# Side chains at the interface of a minibinder and a glyoxalase-family protein

The target was a glyoxalase/fosfomycin resistance/dioxygenase domain-containing protein from Lewinellaceae.

Target sequence: MTESTINPAMATRWIEIPVSDFDRGKQFYEQVFQTDIEVIELGDLRMGTFKDSSVAICHHPQFYFPAKEGMIVYFKAAEDMEAMQNRVVAAGGEILIPWRVISPEQGSMALFLDSEGNRVGVRS

Starting minibinder: QRATPREQVEGGAELLREMGFGEKAASHIVVLALAAAGLSTLDEFLAEVRREARLYRERERRRQ

Co-folded model of the target and the binder:
Amino acid sequence: MTESTINPAMATRWIEIPVSDFDRGKQFYEQVFQTDIEVIELGDLRMGTFKDSSVAICHHPQFYFPAKEGMIVYFKAAEDMEAMQNRVVAAGGEILIPWRVISPEQGSMALFLDSEGNRVGVRS
Amino acid sequence: QRATPREQVEGGAELLREMGFGEKAASHIVVLALAAAGLSTLDEFLAEVRREARLYRERERRRQ
């Protein structure tokens, strides 16, 4: 398998998306990204993992606090971005920057708020 | 060789129960261990769980 050319020091290892209402967050991400989230629980921790990824939604009252003003993760855009944006709104999110072309070289992007108030992006 | 998040959380919980921690404390310790050693081998992760558990107990003693 040929690995992509990524600076090893900057390779992404693990991403945690904070959620304040776990069931709402799970429902949002499953609906928007059309994927199943596996739930793991331990005491006050509830964690939802995305299949075959290094990404999780995380709830713990002392560690995870959604925020609009912070780091933004950009995921892969859907084939039908009009449909994806409709799912964002239907699932309780908000479109901040509608799907738009950046440039022929850079592709396209959109930015939205998830149900928890985090900014999340997609790019092609 | 890398442990899945489920293997890590469940393995850490079992270890911490054996060490005498309740689930609330265990959730604290596991969150910190995931930050330090998530997506490592299970042995490496459990070593981190033990380290965080000792630190957790040290902090609890100081508060008393």

All structures and binding outcomes here are predictions from modeling, not measurements.

## The helical face and the loop beside it

The first variant made two binder swaps, V9→L in helix 1 and V30→I in helix 2, and their predicted effect on binding was detrimental. V9 had rested against the target's I40 and L42, whereas L9 touched I40 and M47. Position 30 stayed against the target's L42. Both swaps added bulk, perhaps where there was little room, but either could have been responsible. The starting design remained the current lead.

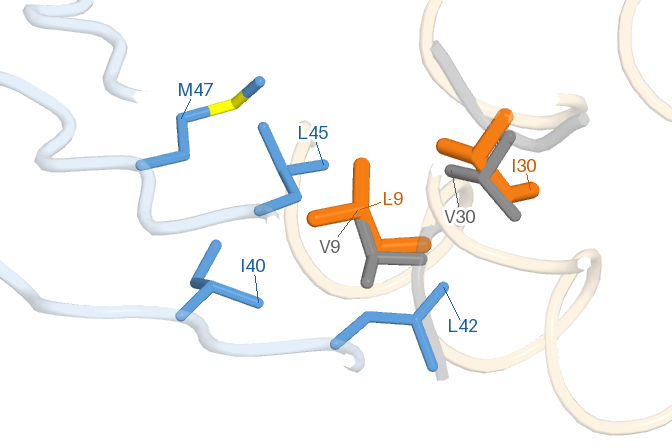
V9→L and V30→I near target I40, L42, L45 and M47, with old side chains in gray, new ones in orange and target residues in blue. Dashes in these pictures mark polar contacts in a single prediction; the discussion ignores those that don't recur across predictions.

L34→V, in helix 2, left the modeled complex about as stable as before. Leucine had touched the target's M47, and valine touched its W14 instead. Exchanging one hydrophobic partner for another seemed an even trade, and the swap was not kept.

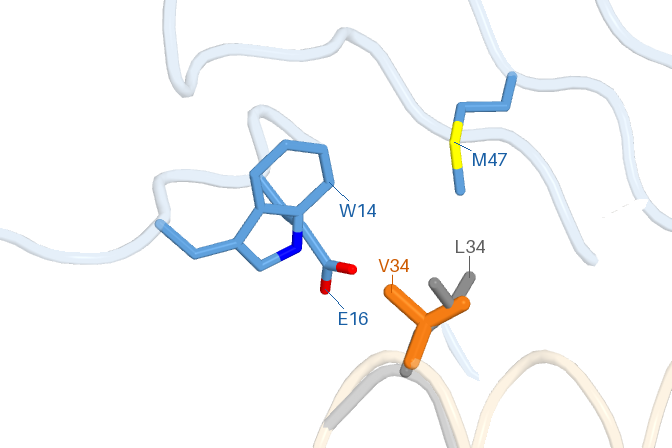
L34→V beside target W14, E16 and M47.

When S40→M was introduced in the loop after helix 2, the predicted complex was essentially no different. Neither side chain made steady contact with the target, so methionine apparently had nothing to bury itself against. The binder's L34 lost its contact with the target's M47, at no evident cost. S40 stayed.

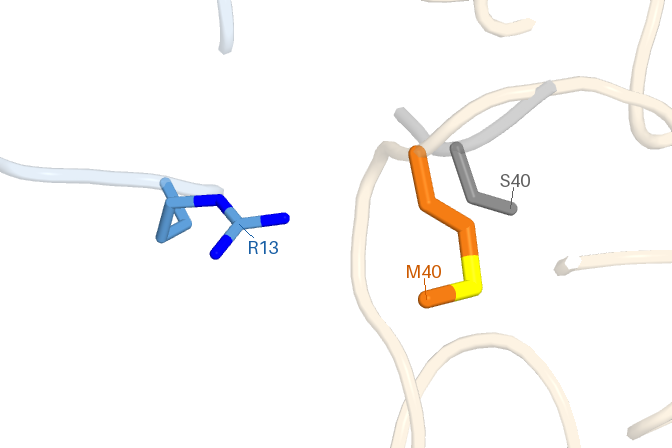
S40→M near target R13.

## Helix 1 and the charged contacts

The pair R6→Y and A13→I, both in helix 1, amounted to a severe downgrade in predicted binding. R6 had lain against the target's E38 and I40, forming a salt bridge with E38 and a hydrogen bond to the backbone of V39. A13 had touched the target's L42. The variant could not be placed reliably on the target, leaving no new contacts to interpret, and it was dropped.

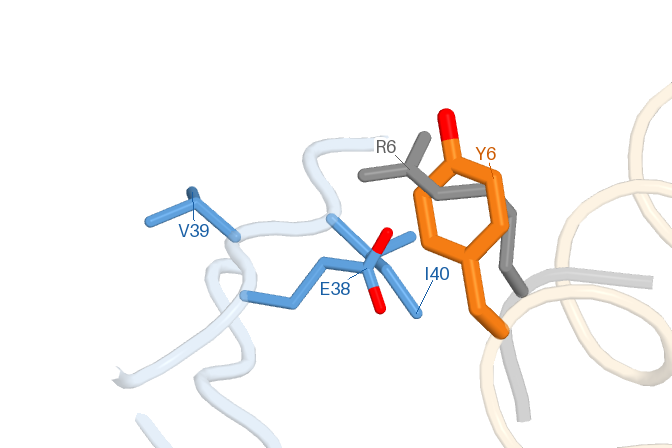
R6→Y with target E38, V39 and I40.

In terms of computed binding, the loop swap L39→D was neither a gain nor a loss. Leucine had leaned on the target's W14 and S54. Aspartate settled against the target's R13 instead, with a salt bridge and a backbone hydrogen bond. These polar interactions plausibly made up for the lost packing, but the current lead kept L39.

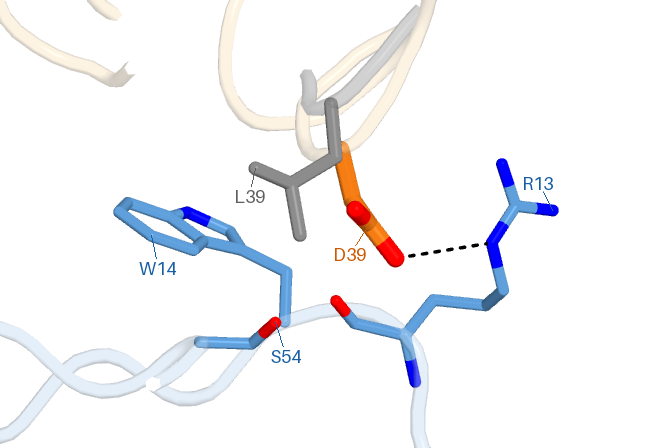
L39→D among target R13, W14 and S54.

The binder was next altered by R6→F, and its predicted grip stayed much as it was. Phenylalanine kept the contact with the target's I40 while giving up the salt bridge and the backbone hydrogen bond. Elsewhere, the binder's R2 gained a hydrogen bond to the target's S54, which may have compensated. The swap was not adopted.

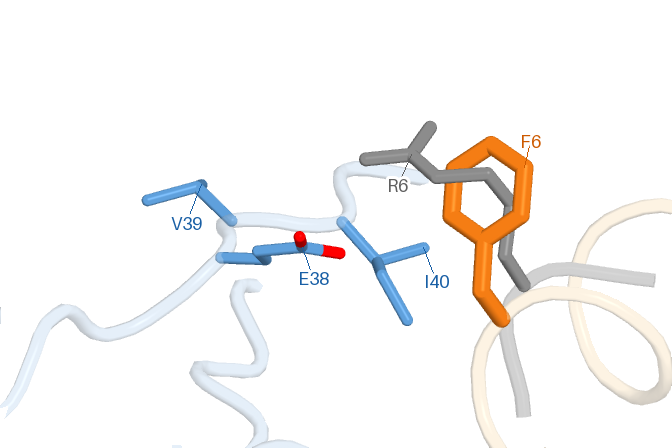
R6→F alongside target E38, V39 and I40.

The predicted effect of R6→K on binding was also neutral. Lysine preserved the positive charge, pairing with the target's E38 and touching I40, though the bond to V39 was gone. The hydrogen bond from binder R2 to target S54 appeared again. Arginine stayed in the current lead.

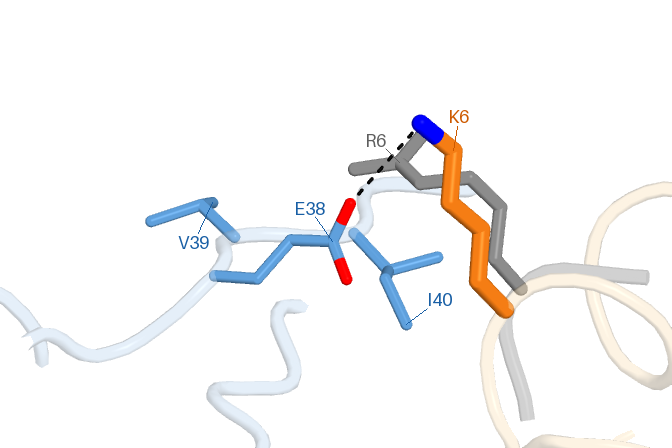
R6→K alongside target E38, V39 and I40.

R6→W destabilized the modeled complex and was discarded. Tryptophan lay against the target's E38 and I40 without arginine's polar bonds, and the binder's R2 gained nothing this time. Since phenylalanine had been tolerated, losing the charge was unlikely to be the whole explanation. The larger ring may have sat poorly beside the acidic E38.

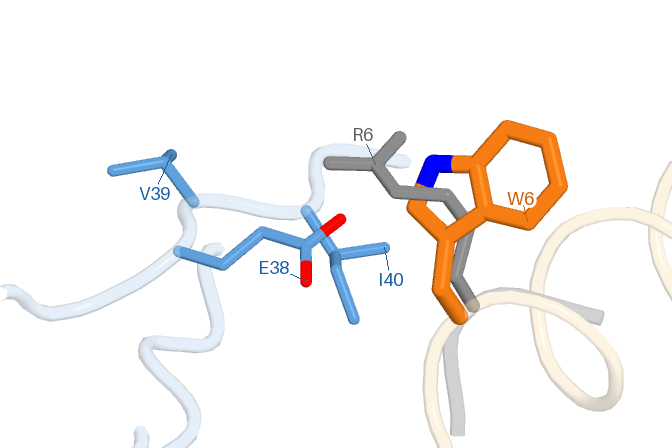
R6→W alongside target E38, V39 and I40.

## The target's hydrophobic surface

When A13→L in helix 1 and L32→I in helix 2 were introduced, the predicted complex was far weaker. A13 had met the target's L42 and L32 its F63, but the variant yielded no trustworthy binding arrangement. Crowding at position 13 was one possible cause, and isoleucine's branching close to the helix backbone was another. Neither swap was kept.

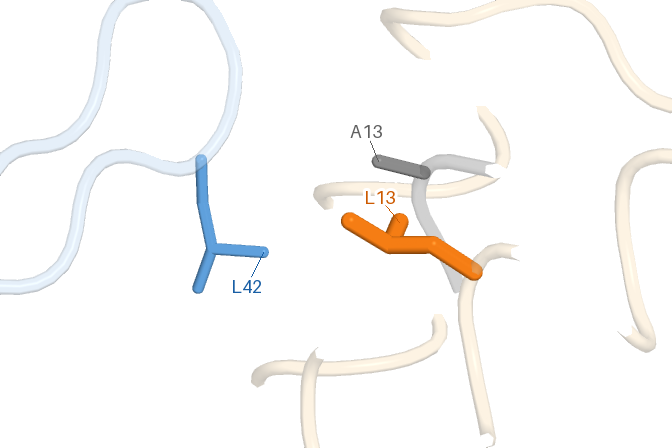
A13→L next to target L42.

Q1→S at the binder's N-terminus and L34→F in helix 2 together amounted to an upgrade in predicted binding. Position 1 had no lasting contact with the target before or after. F34, however, reached both W14 and M47 on the target, where leucine had held only M47. A broad aromatic ring suits tryptophan and methionine neighbors, which made it the likelier contributor, although this variant did not separate the swaps. Both went into the current lead.

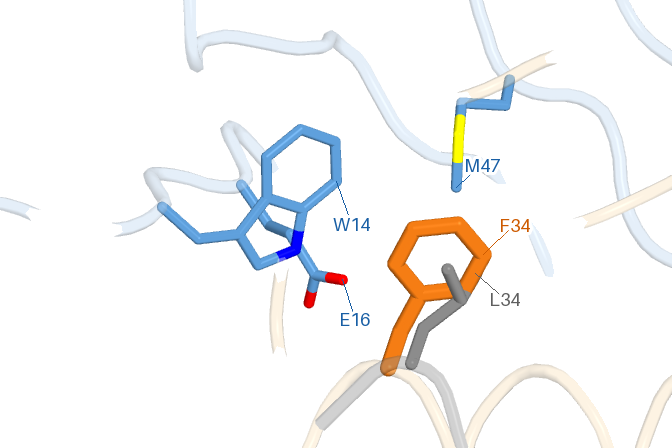
L34→F beside target W14, E16 and M47.

In terms of modeled binding, K24→M with F34→L, both in helix 2, was a step backward from the current lead. K24 had only grazed the target's D44, while M24 sat against G43 and D44. The restored leucine merely brushed the target's W14, E16 and M47, and the binder's S27 lost contact with target D44 and L45. This fitted the idea that the ring mattered, though M24 may have carried its own cost. K24 and F34 stayed.

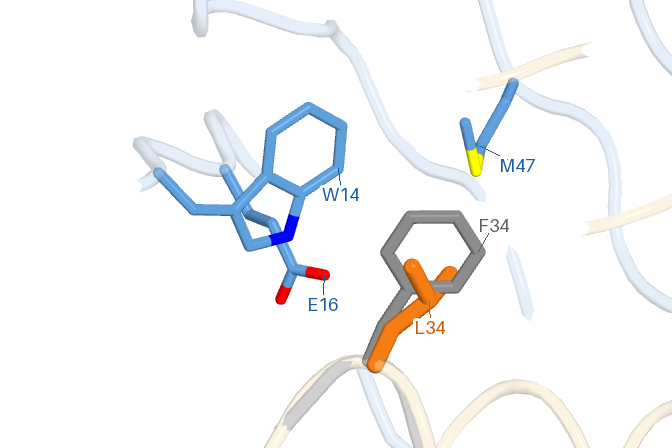
F34→L beside target W14, E16 and M47.

The binder was then altered by A13→L and V30→D, which greatly loosened its predicted grip. Both positions still touched the target's L42, but now offered it a bulkier side chain and a negative charge. Pressing aspartate against leucine generally strips water from the charge without supplying a partner. Binder R6 also lost its packing against target E38, and binder S27 its contact with D44, while binder L39 gained a backbone hydrogen bond to target R13. Either swap could have done the damage, and both were dropped.

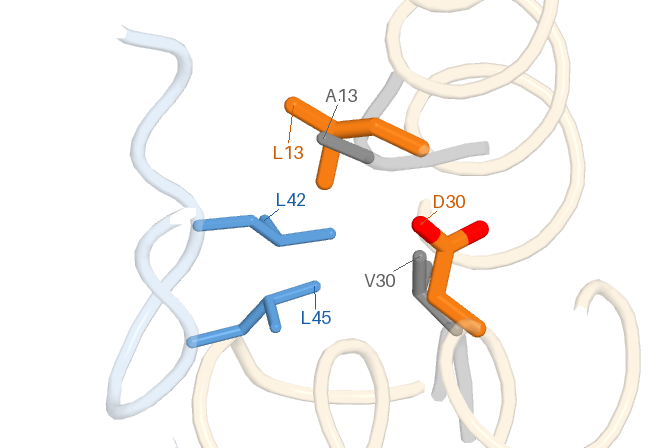
V30→D and A13→L near target L42 and L45.

## In and around the contact patch

The computed effect of E14→R, in helix 1, was favorable for binding. Neither glutamate nor arginine touched the target steadily, and the only contact change was that binder S27 parted from target L45. The contacts therefore did not explain the gain. Reversing the charge might have improved longer-range attraction to the target's acidic residues, but that was only a possibility. R14 joined the current lead.

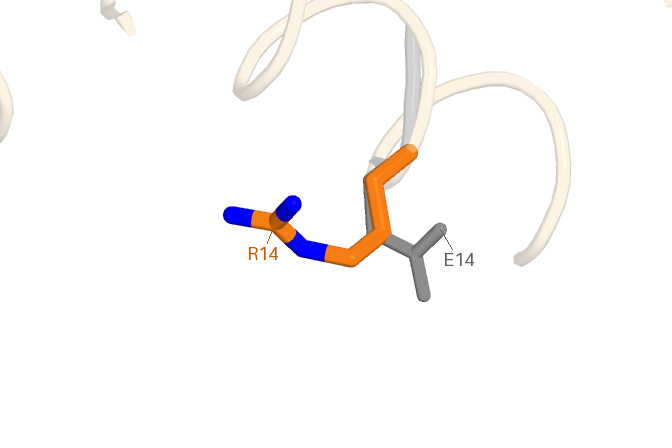
E14→R, with no target residue close enough to be drawn.

R17→K in helix 1, combined with L32→P in helix 2, destabilized the predicted complex. Position 17 had no steady target contact in either form, and P32 still met the target's F63. New contacts even appeared: binder E23 reached target L42, while binder S27 touched L45 and hydrogen-bonded to the backbone of D44. Proline lacks the backbone hydrogen that a helix relies on, so strain in helix 2 was a reasonable suspect. The pair was set aside.

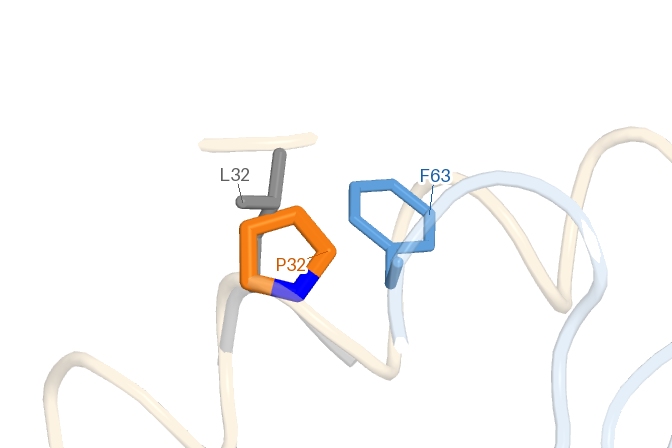
L32→P next to target F63.

R6→A with F34→S amounted to a large downgrade in expected binding. Alanine retained only the contact with the target's I40, and serine lost M47 and scarcely reached W14 and E16. The binder's V31 also came away from the target's H60. Shrinking both side chains probably removed too much of the interface, although the share of each was unknown. The current lead was unchanged.

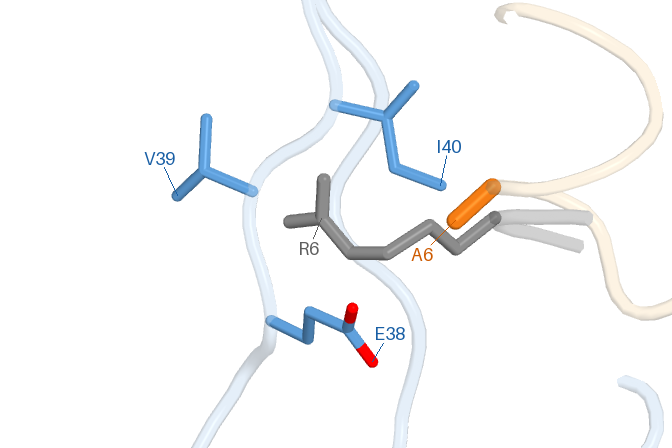
R6→A with target E38, V39 and I40.

In terms of predicted binding, K24→N with L39→D was a long step backward. In the current lead K24 rested against the target's D44, which the shorter, uncharged asparagine only skimmed, and binder S27 lost D44 as well. D39 again exchanged the target's W14 and S54 for a salt bridge and backbone hydrogen bond with R13. Its earlier neutral result cast suspicion on losing the lysine, but that result came from a different background. Neither swap was carried forward.

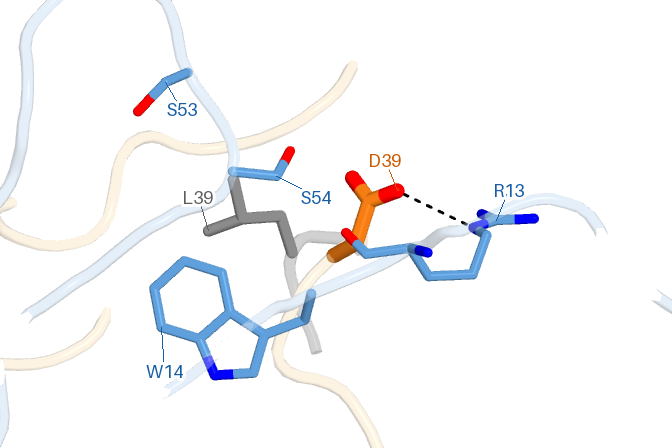
L39→D among target R13, W14, S53 and S54.

## Opposite the target's W14, F63 and L42

The binder was altered by F34→H alone, and its modeled grip loosened sharply. Histidine still lay against the target's W14 and made hydrogen bonds to W14 and E16, but it lost M47. Binder S27 gained a hydrogen bond to the backbone of target D44, while binder L39 lost target S54. The new bonds apparently could not repay the cost of taking a polar ring out of water and giving up hydrophobic coverage. F34 was retained.

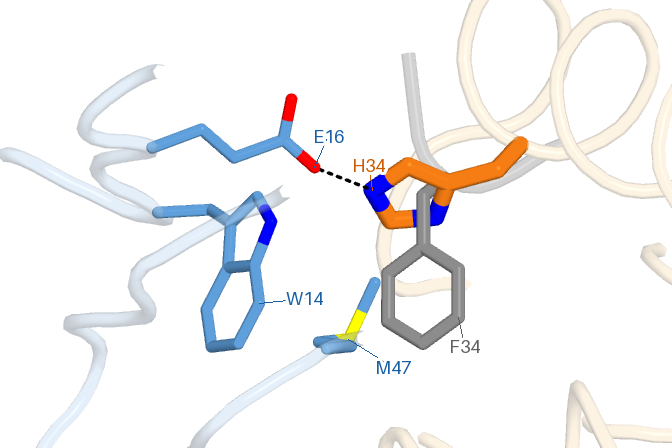
F34→H beside target W14, E16 and M47.

The predicted effect of L32→H on binding was detrimental. Histidine kept the contact with the target's F63, though the binder's S27 slipped off target L42. Nonpolar leucine was probably a better match for the phenyl ring of F63, and it stayed in place.

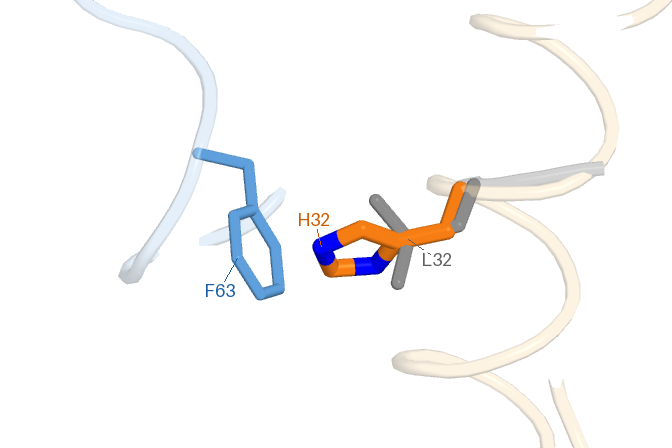
L32→H next to target F63.

A13→V strongly destabilized the computed complex and was rejected. Valine touched the target's L42 just as alanine had, and binder S27 lost target D44, a modest change for such a large effect. Valine is bulkier and less comfortable in a helix, so it may have disturbed a close fit. Crowding would also be consistent with the earlier variants carrying isoleucine or leucine here, all of which fared far worse.

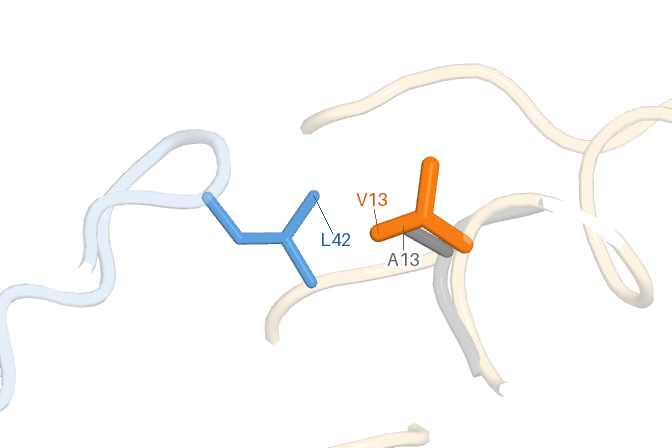
A13→V next to target L42.

## The interface as a whole

The best design carried Q1→S, E14→R and L34→F. It was predicted to bind far better than the starting design, and its interface was modeled with confidence.

Final minibinder: SRATPREQVEGGARLLREMGFGEKAASHIVVLAFAAAGLSTLDEFLAEVRREARLYRERERRRQ

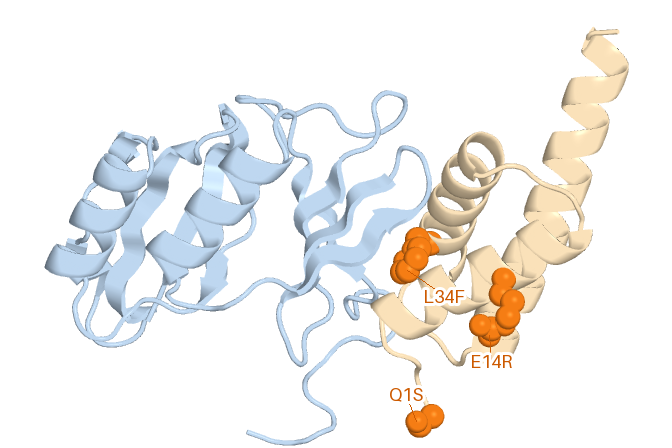
The final complex, with the target in pale blue, the binder in pale orange and the side chains changed by Q1→S, E14→R and L34→F as orange spheres.

The predictions favored a closely fitted, largely hydrophobic binding face. Binder V9, A13, A26, S27 and V30 gathered around the target's L42, with S27 also hydrogen-bonding to target H60. Binder V31 met the target's L45, H60, F63 and Y64, and binder H28 and L32 joined it against F63. At position 34, the preferred side chain was phenylalanine, a nonpolar ring wide enough to span the target's W14 and M47.

Around that core, the favored design kept K24 beside the target's D44 and had arginine at position 14, away from direct contact. Position 6 accepted arginine, lysine or phenylalanine against the target's I40. Leucine suited position 39, where aspartate was tolerated as a lone swap in the starting design.

The predictions argued most directly against enlarging A13, against histidine at 32 or 34, and against tryptophan at 6. Paired swaps also cast doubt on extra bulk at 9 and 30, a charge at 30, proline at 32 and a small side chain at 34. On this target's hydrophobic surface, a nonpolar side chain of suitable size tended to do more for predicted binding than added hydrogen bonds.